The target is PTS system N-acetylgalactosamine-specific IIB component/PTS system mannose-specific IIB component, from Actinomycetes.

Target sequence: MELVLVRVDHRLVHGQVTMGWTRSVAADVIIVANDRVAGDAFEKSLVTMAVPHGVGIEIWTVAEAARRLGSGAELPEGRALLLVSNPVDLLTLVDGGLKLTEVNIGGVRSPGAKIKLTKEVHATDAEIQAWKRLAEHGLELSVQWLPGQRRNSLNAEVLKR

Starting binder sequence: NKELKKLKEKFDEAFKNGDIEKAFEVFDDFLDVVREAKREGGLDKELALRMAREMVSALRRNQ

Co-folded model of the target and the binder:
């Protein structure tokens, strides 16, 4: 398996945005690491329907994703696009041994998020700490809605808090 | 759900007009409304899945 993009997006898989990124990085499979979706057949059905035609889907709990991505075991073949809905879940994967240099960030708006980092990224206190920890791991935190659009770094904003 | 029916109509109109980008946008909006309705507890899950399948089937025929 080759991990070609790691994206944080609170909508997870959503049509035109996910299709654009899937095409841009030539992903063969989308991996969704999310406890809500993994634990609910209805949510799985919605996510699976939204996946672009010809692209595989894997739906794991965050703990299972951390185990597989950290160990390299039980991974799908091909080019993978990893989706999480928030930075706390991503930090769990990184703490579990997931290695990456950059995070692609879409819209992130957890319930109860009161702190506005950008127009598209709001955060709870816990999410601020997760973004800081991710930046301290050396990750470039790049906010970008669609391929080809302007990229904005979140690193300086989260590290000064 | 009236909002879901309105979105399905918008999807069908966009698809009929060949505006596939708009059809995808409407489908994303449809999914957002489905998830919100589920959180609020008033969602007919079977109808929502059937409507979603119809939209995906149309989009795949054009892909």

All structures and effects described here come from a structure prediction model, not from measurement, and real binding may differ.

## Mutant 1: L43Q

Binder Leu43, in the loop between helices 2 and 3, rests against target Phe42. Swapping it for glutamine is predicted to impair binding greatly. Gln43 makes no lasting target contact, and binder Ala52 loses target Met49. A polar amide is probably a poor substitute for leucine beside an aromatic ring.

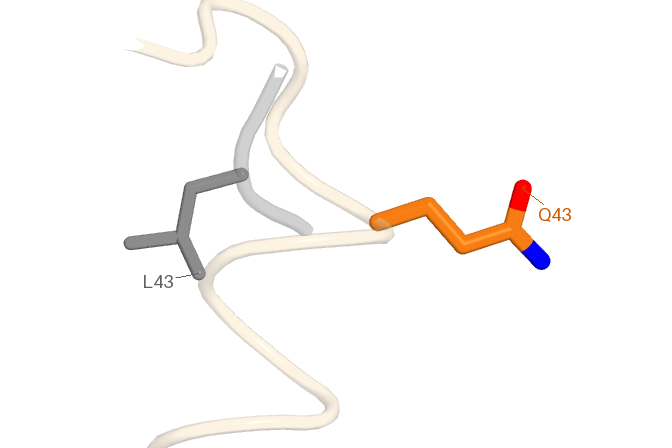
L43Q, with the old side chain gray and the new one orange; target residues, blue in other close-ups, are too distant to appear. In every panel, a dashed line is a polar contact in that particular model; the text counts only contacts that most of the models share.

## Mutant 2: F27R and A37L

Phe27 and Ala37 lie in binder helix 2, neither in steady contact with the target. With both swapped, predicted binding is weaker. Arg27 only grazes target Gly15, Met49 and Ala50, and Leu37 finds no partner. The contacts do not explain the loss, and neither swap can be singled out.

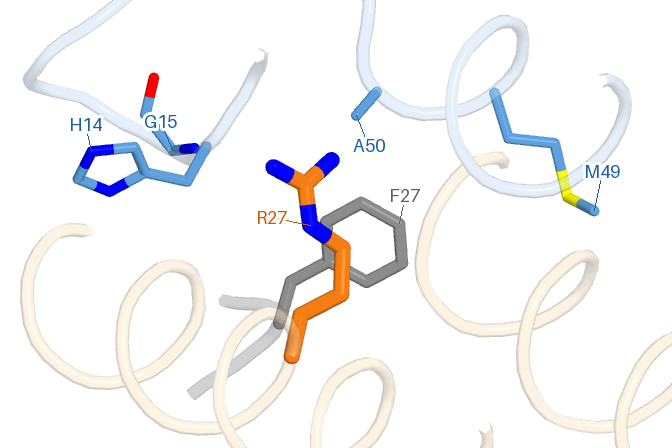
F27R near target His14, Gly15, Met49 and Ala50.

## Mutant 3: I20Y

Ile20, in binder helix 2, has no regular target partner. The tyrosine mutant is predicted to bind about as well as the parent. Tyr20 also stays clear of the target, which may be why the ring makes little difference.

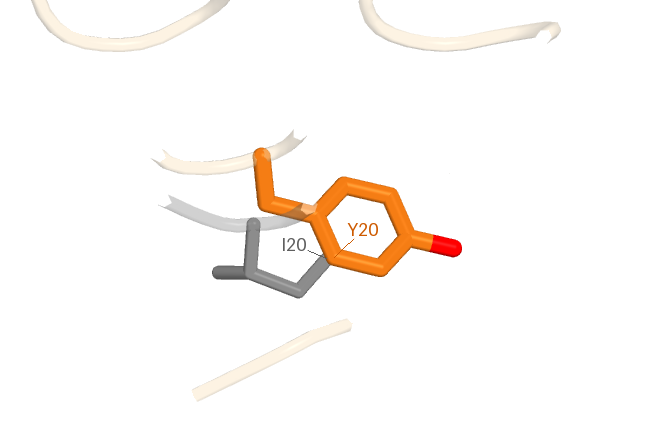
I20Y, with no target residue near enough to show.

## Mutant 4: I20Y and K38R

Here I20Y accompanies a swap at binder Lys38, a helix 2 residue that forms salt bridges with target Asp40 and Glu43 and leans on Phe42 and Glu43. Computed binding is essentially unchanged. Arg38 keeps target Asp40 and Phe42 but gives up Glu43, while binder Arg35 reaches target Leu46 and Tyr20 remains unengaged. Either long, positive side chain seems to suit this acidic patch.

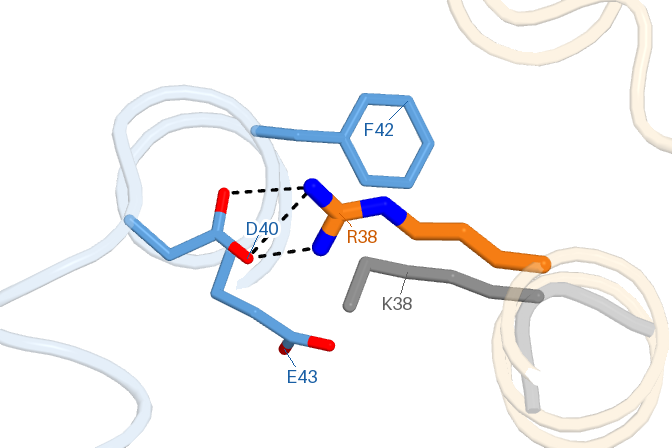
K38R with target Asp40, Phe42 and Glu43.

## Mutant 5: I20Y and D28L

I20Y is now paired with a swap at binder Asp28, in helix 2, which touches target His14 and hydrogen-bonds to the Gly15 backbone. This mutant is predicted to bind more tightly and becomes the parent.

Leu28 nestles against target Gly15, Gln16, Met19 and Ala50. Binder Phe27 and Leu31 now reach target Met49, and binder Glu25 meets target Gln16. Binder Phe24, Arg35 and Arg53 let go of target Gly15, Glu43 and Met49, respectively. Since Tyr20 still makes no contact and was neutral alone, D28L is the likely cause. Leucine can cover this largely nonpolar patch without the cost of stripping water from a charge.

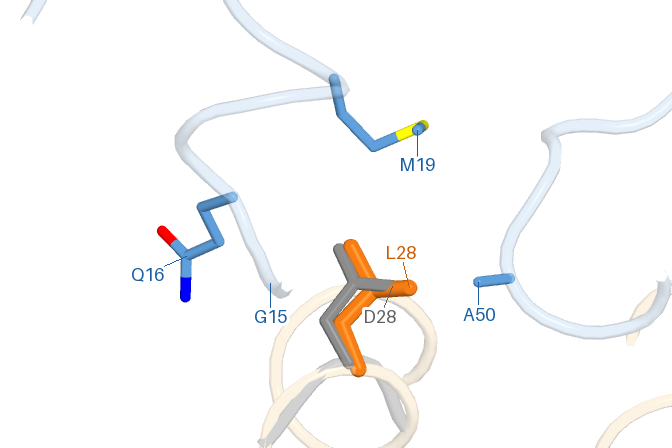
D28L among target Gly15, Gln16, Met19 and Ala50.

## Mutant 6: F27R

In the new parent, binder Phe27 lies against target Met49. Arginine in its place is predicted to improve binding, and the swap is carried forward.

Arg27 hydrogen-bonds to the backbone of target Met49 and Val51, although binder Lys38 loses its salt bridge to target Asp40. Arginine is well suited to reaching exposed carbonyls where a target helix ends. It made no such bonds in mutant 2, so its value may depend on the neighboring Leu28, on the absence of A37L, or both.

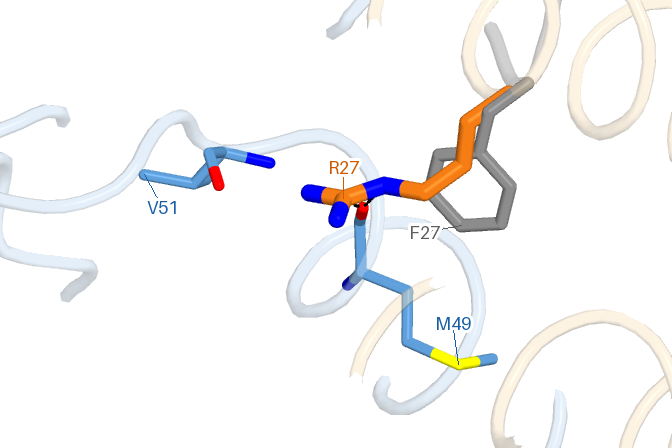
F27R with target Met49 and Val51.

## Mutant 7: G42E and K45Y

Binder Gly42 is a loop residue with no steady target contact, while binder Lys45, in helix 3, lies along target Phe42. Computed binding goes down sharply with the pair of swaps. Glu42 gains no partner and Tyr45 still touches target Phe42, so the contacts offer little explanation. Losing a flexible glycine could strain the loop, but this mutant cannot separate the two effects.

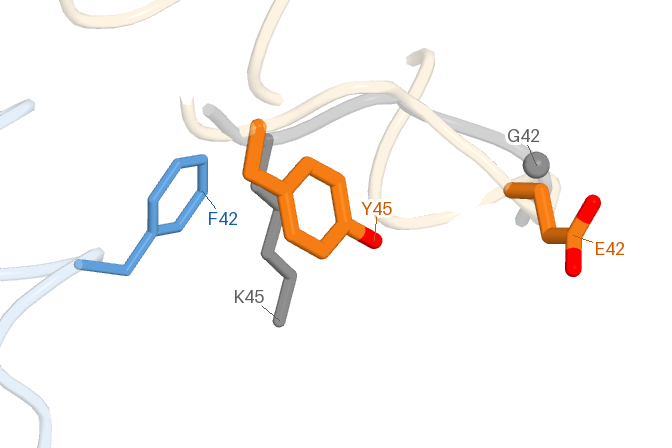
K45Y and G42E, with target Phe42.

## Mutant 8: A23D

Ala23, in binder helix 2, does not normally touch the target. The aspartate mutant is predicted to bind much more weakly. Asp23 hydrogen-bonds to target His53, which binder Tyr20 and Arg27 also engage, but the binder shifts. Its Leu28 leaves target Gln16 and Met19, and its Glu25 leaves Gln16. The new polar contacts apparently fail to repay the lost packing.

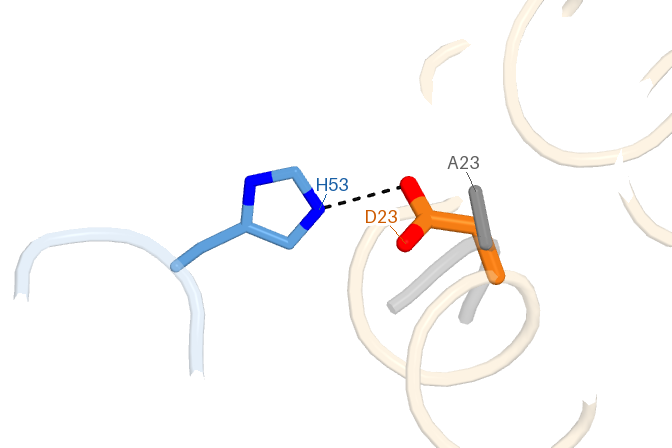
A23D beside target His53.

## Mutant 9: A52M

Binder Ala52, in helix 3, sits against target Met49. With methionine there, predicted binding is far weaker. Met52 keeps that contact, but binder Leu31 loses target Met49 and binder Arg27 loses its bond to target Val51. The longer side chain may crowd a spot that alanine fits closely.

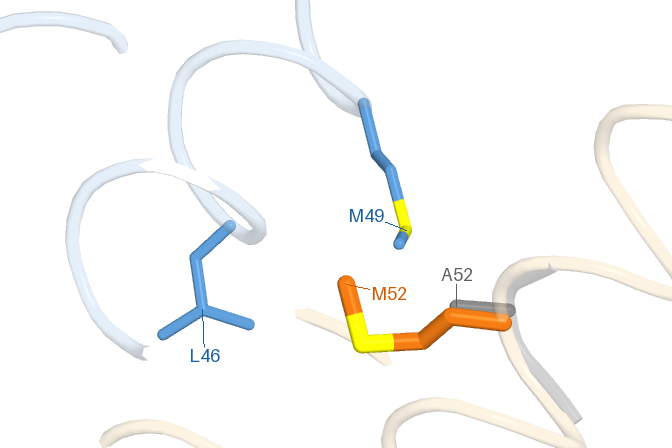
A52M with target Leu46 and Met49.

## Mutant 10: K45Y and A52M

These helix 3 swaps replace binder Lys45 and Ala52, which touch target Phe42 and Met49, respectively. Together they are predicted to impair binding severely. Tyr45 stays on target Phe42, Met52 spreads across Phe42, Ser45, Leu46 and Met49, and binder Leu31 and Met55 add packing. However, binder Arg27 loses target Val51 and binder Glu25 loses target Gln16. Extra bulk on helix 3 may disturb the seating of helix 2.

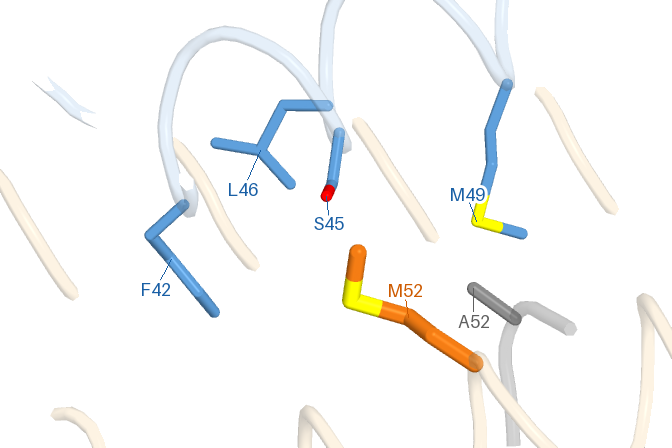
A52M with target Phe42, Ser45, Leu46 and Met49.

## Mutant 11: K45Y

Binder Lys45, which flanks target Phe42, is now swapped alone. The mutant is predicted to bind far worse. Tyr45 touches the same ring, but binder Leu43 no longer does, and binder Lys38 stops packing against target Glu43. A broad, rigid side chain seems to fit this corner less well than a slender lysine, which could also account for much of the loss in mutant 7.

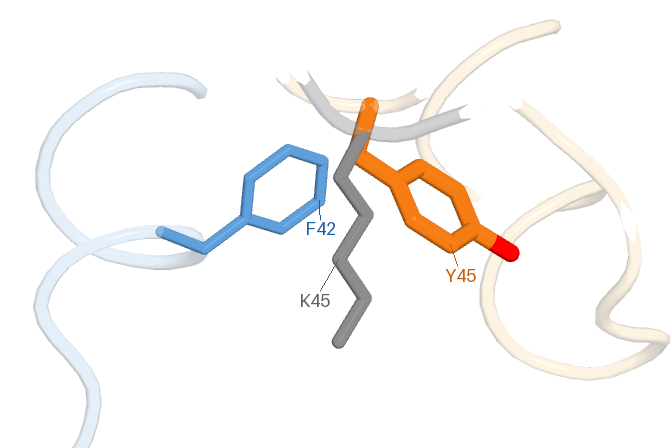
K45Y beside target Phe42.

## Mutant 12: E25R and L28E

In binder helix 2, Glu25 touches target Gln16, and Leu28 covers Gly15, Gln16, Met19 and Ala50. Swapping both sends computed binding steeply down. Arg25 has no steady partner, and Glu28 holds only target Gly15, with a hydrogen bond to its backbone. Salt bridges form elsewhere, but binder Phe24, Arg27 and Leu31 lose target Pro52, Val51 and Met49, respectively. The result fits the preference for a nonpolar residue at position 28 seen in mutant 5, though E25R may contribute.

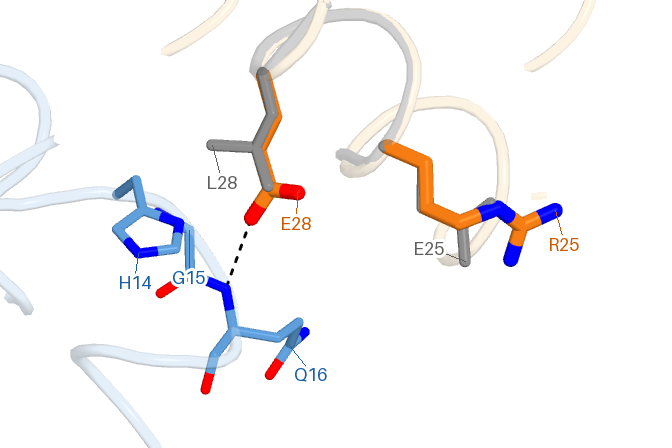
L28E and E25R, with target His14, Gly15 and Gln16.

## Mutant 13: L31F

Leu31, in binder helix 2, fits against target Met49 and Ala50. Phenylalanine makes predicted binding much weaker. No reliable binding arrangement emerges, so its contacts cannot be read. The ring may simply be too large for this central position.

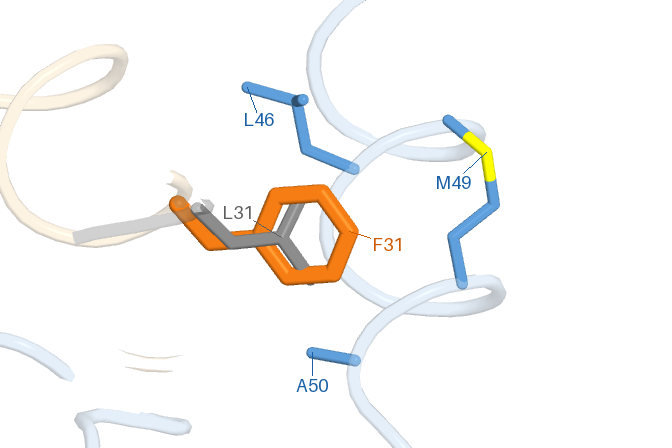
L31F with target Leu46, Met49 and Ala50.

## Mutant 14: K16A and A52M

Lys16, in binder helix 1, makes no sustained target contact, while binder Ala52 adjoins target Met49. The double mutant is predicted to bind much worse. Ala16 remains out of contact, and Met52 touches target Ser45, Leu46 and Met49. Binder Glu25 loses target Gln16, and binder Asp32 loses its hydrogen bond to the target Gly15 backbone. A52M was harmful alone and is probably sufficient to explain the drop.

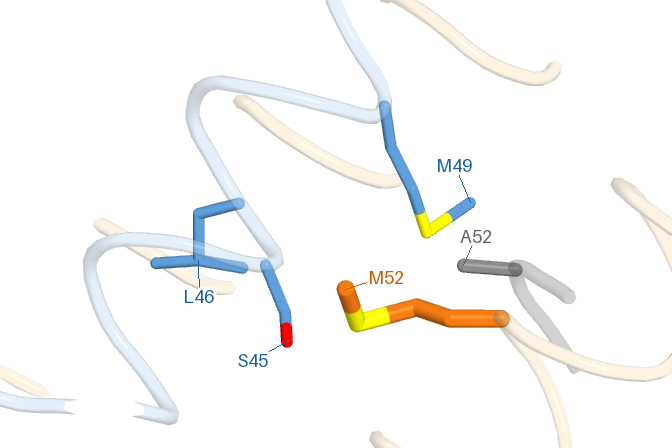
A52M with target Ser45, Leu46 and Met49.

## Mutant 15: V56I

Binder Val56, in helix 3, also borders target Met49. Enlarging it to isoleucine lowers computed binding substantially. Ile56 keeps the contact, binder Leu49 joins it on target Met49, and binder Lys38 regains target Asp40. Nothing in these contacts explains the loss, though space around the methionine may be limited.

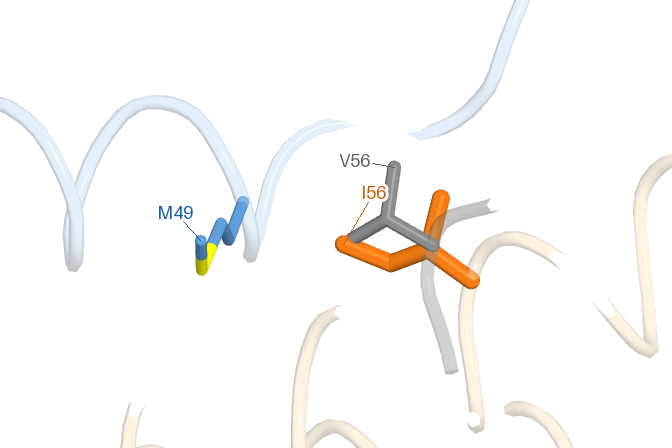
V56I against target Met49.

## Mutant 16: K38R and A52M

In the parent, binder Lys38 touches target Phe42 and forms a salt bridge with Glu43, and binder Ala52 meets target Met49. The two swaps together are predicted to impair binding. Arg38 retains both partners, and Met52 reaches target Phe42, Ser45, Leu46 and Met49. Helix 2 again rearranges its contacts, gaining some while binder Leu28 loses target Gln16 and Met19 and binder Glu25 loses Gln16. The drop is smaller than with A52M alone, so Arg38 may partly offset the added bulk.

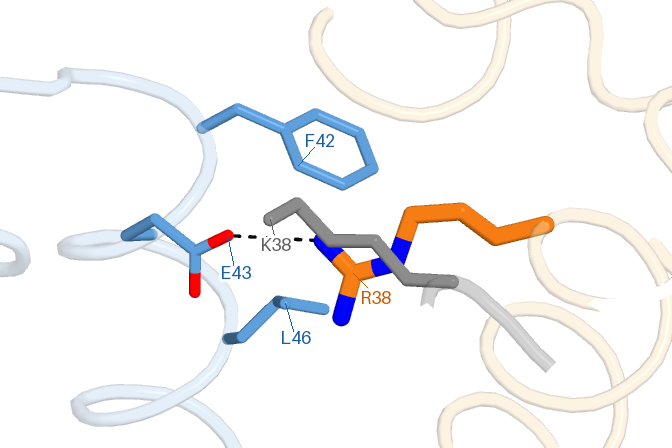
K38R with target Phe42, Glu43 and Leu46.

## Mutant 17: K45Y and V56I

Binder Lys45 and Val56, both in helix 3, contact target Phe42 and Met49, respectively. With both swapped, predicted binding is far weaker. The model cannot place this binder with confidence. Each swap was damaging separately, and combining them brings no rescue.

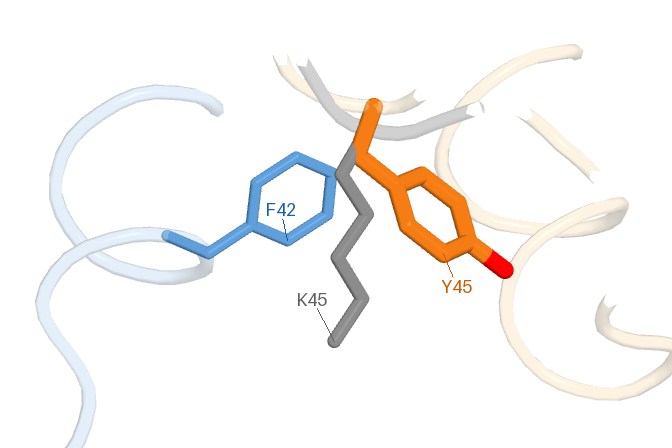
K45Y near target Phe42.

## The resulting design

The best design is mutant 6, carrying I20Y, F27R and D28L. It is predicted to bind far better than the starting binder, with a confidently modelled interface.

Final binder sequence: NKELKKLKEKFDEAFKNGDYEKAFEVRLDFLDVVREAKREGGLDKELALRMAREMVSALRRNQ

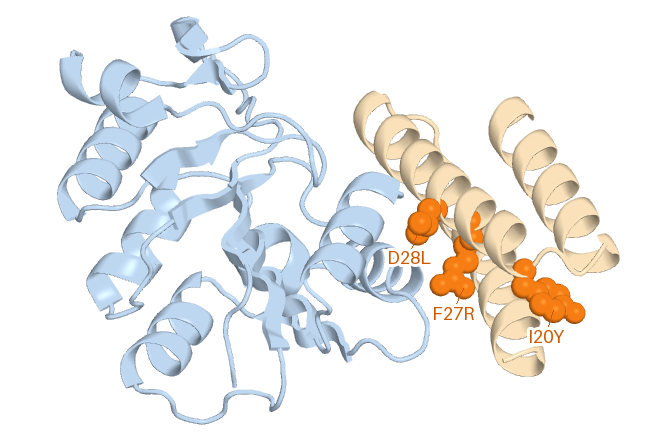
The final complex, with the target pale blue, the binder pale orange and the side chains that differ from the start as orange spheres.

## What the target wants

On binder helix 2, the predictions favor leucine at position 28, covering target Gly15, Gln16, Met19 and Ala50. In that setting, arginine is preferred at 27, where it bonds to the backbone of target Met49 and Val51. Binder Phe24 extends the nonpolar surface to target Met19 and Pro52. Polar contacts, not tested individually, line the edge: binder Glu21 with target Arg23, Asp29 with target Gln16, and Asp32 with target Gly15. Position 20 accepts isoleucine or tyrosine.

Around target Met49, the model prefers binder Leu31, Ala52 and Val56 to each larger replacement tried. Around target Phe42, it favors nonpolar Leu43 and slender Lys45, accompanied by binder Val34 and Leu49. A long, positive side chain at binder position 38 suits the nearby target acids.

The predictions argue against acidic residues at binder positions 23 and 28, glutamine at 43, tyrosine at 45 and added bulk around target Met49. New contacts do not reliably raise computed binding, particularly when they come at the expense of those made by helix 2.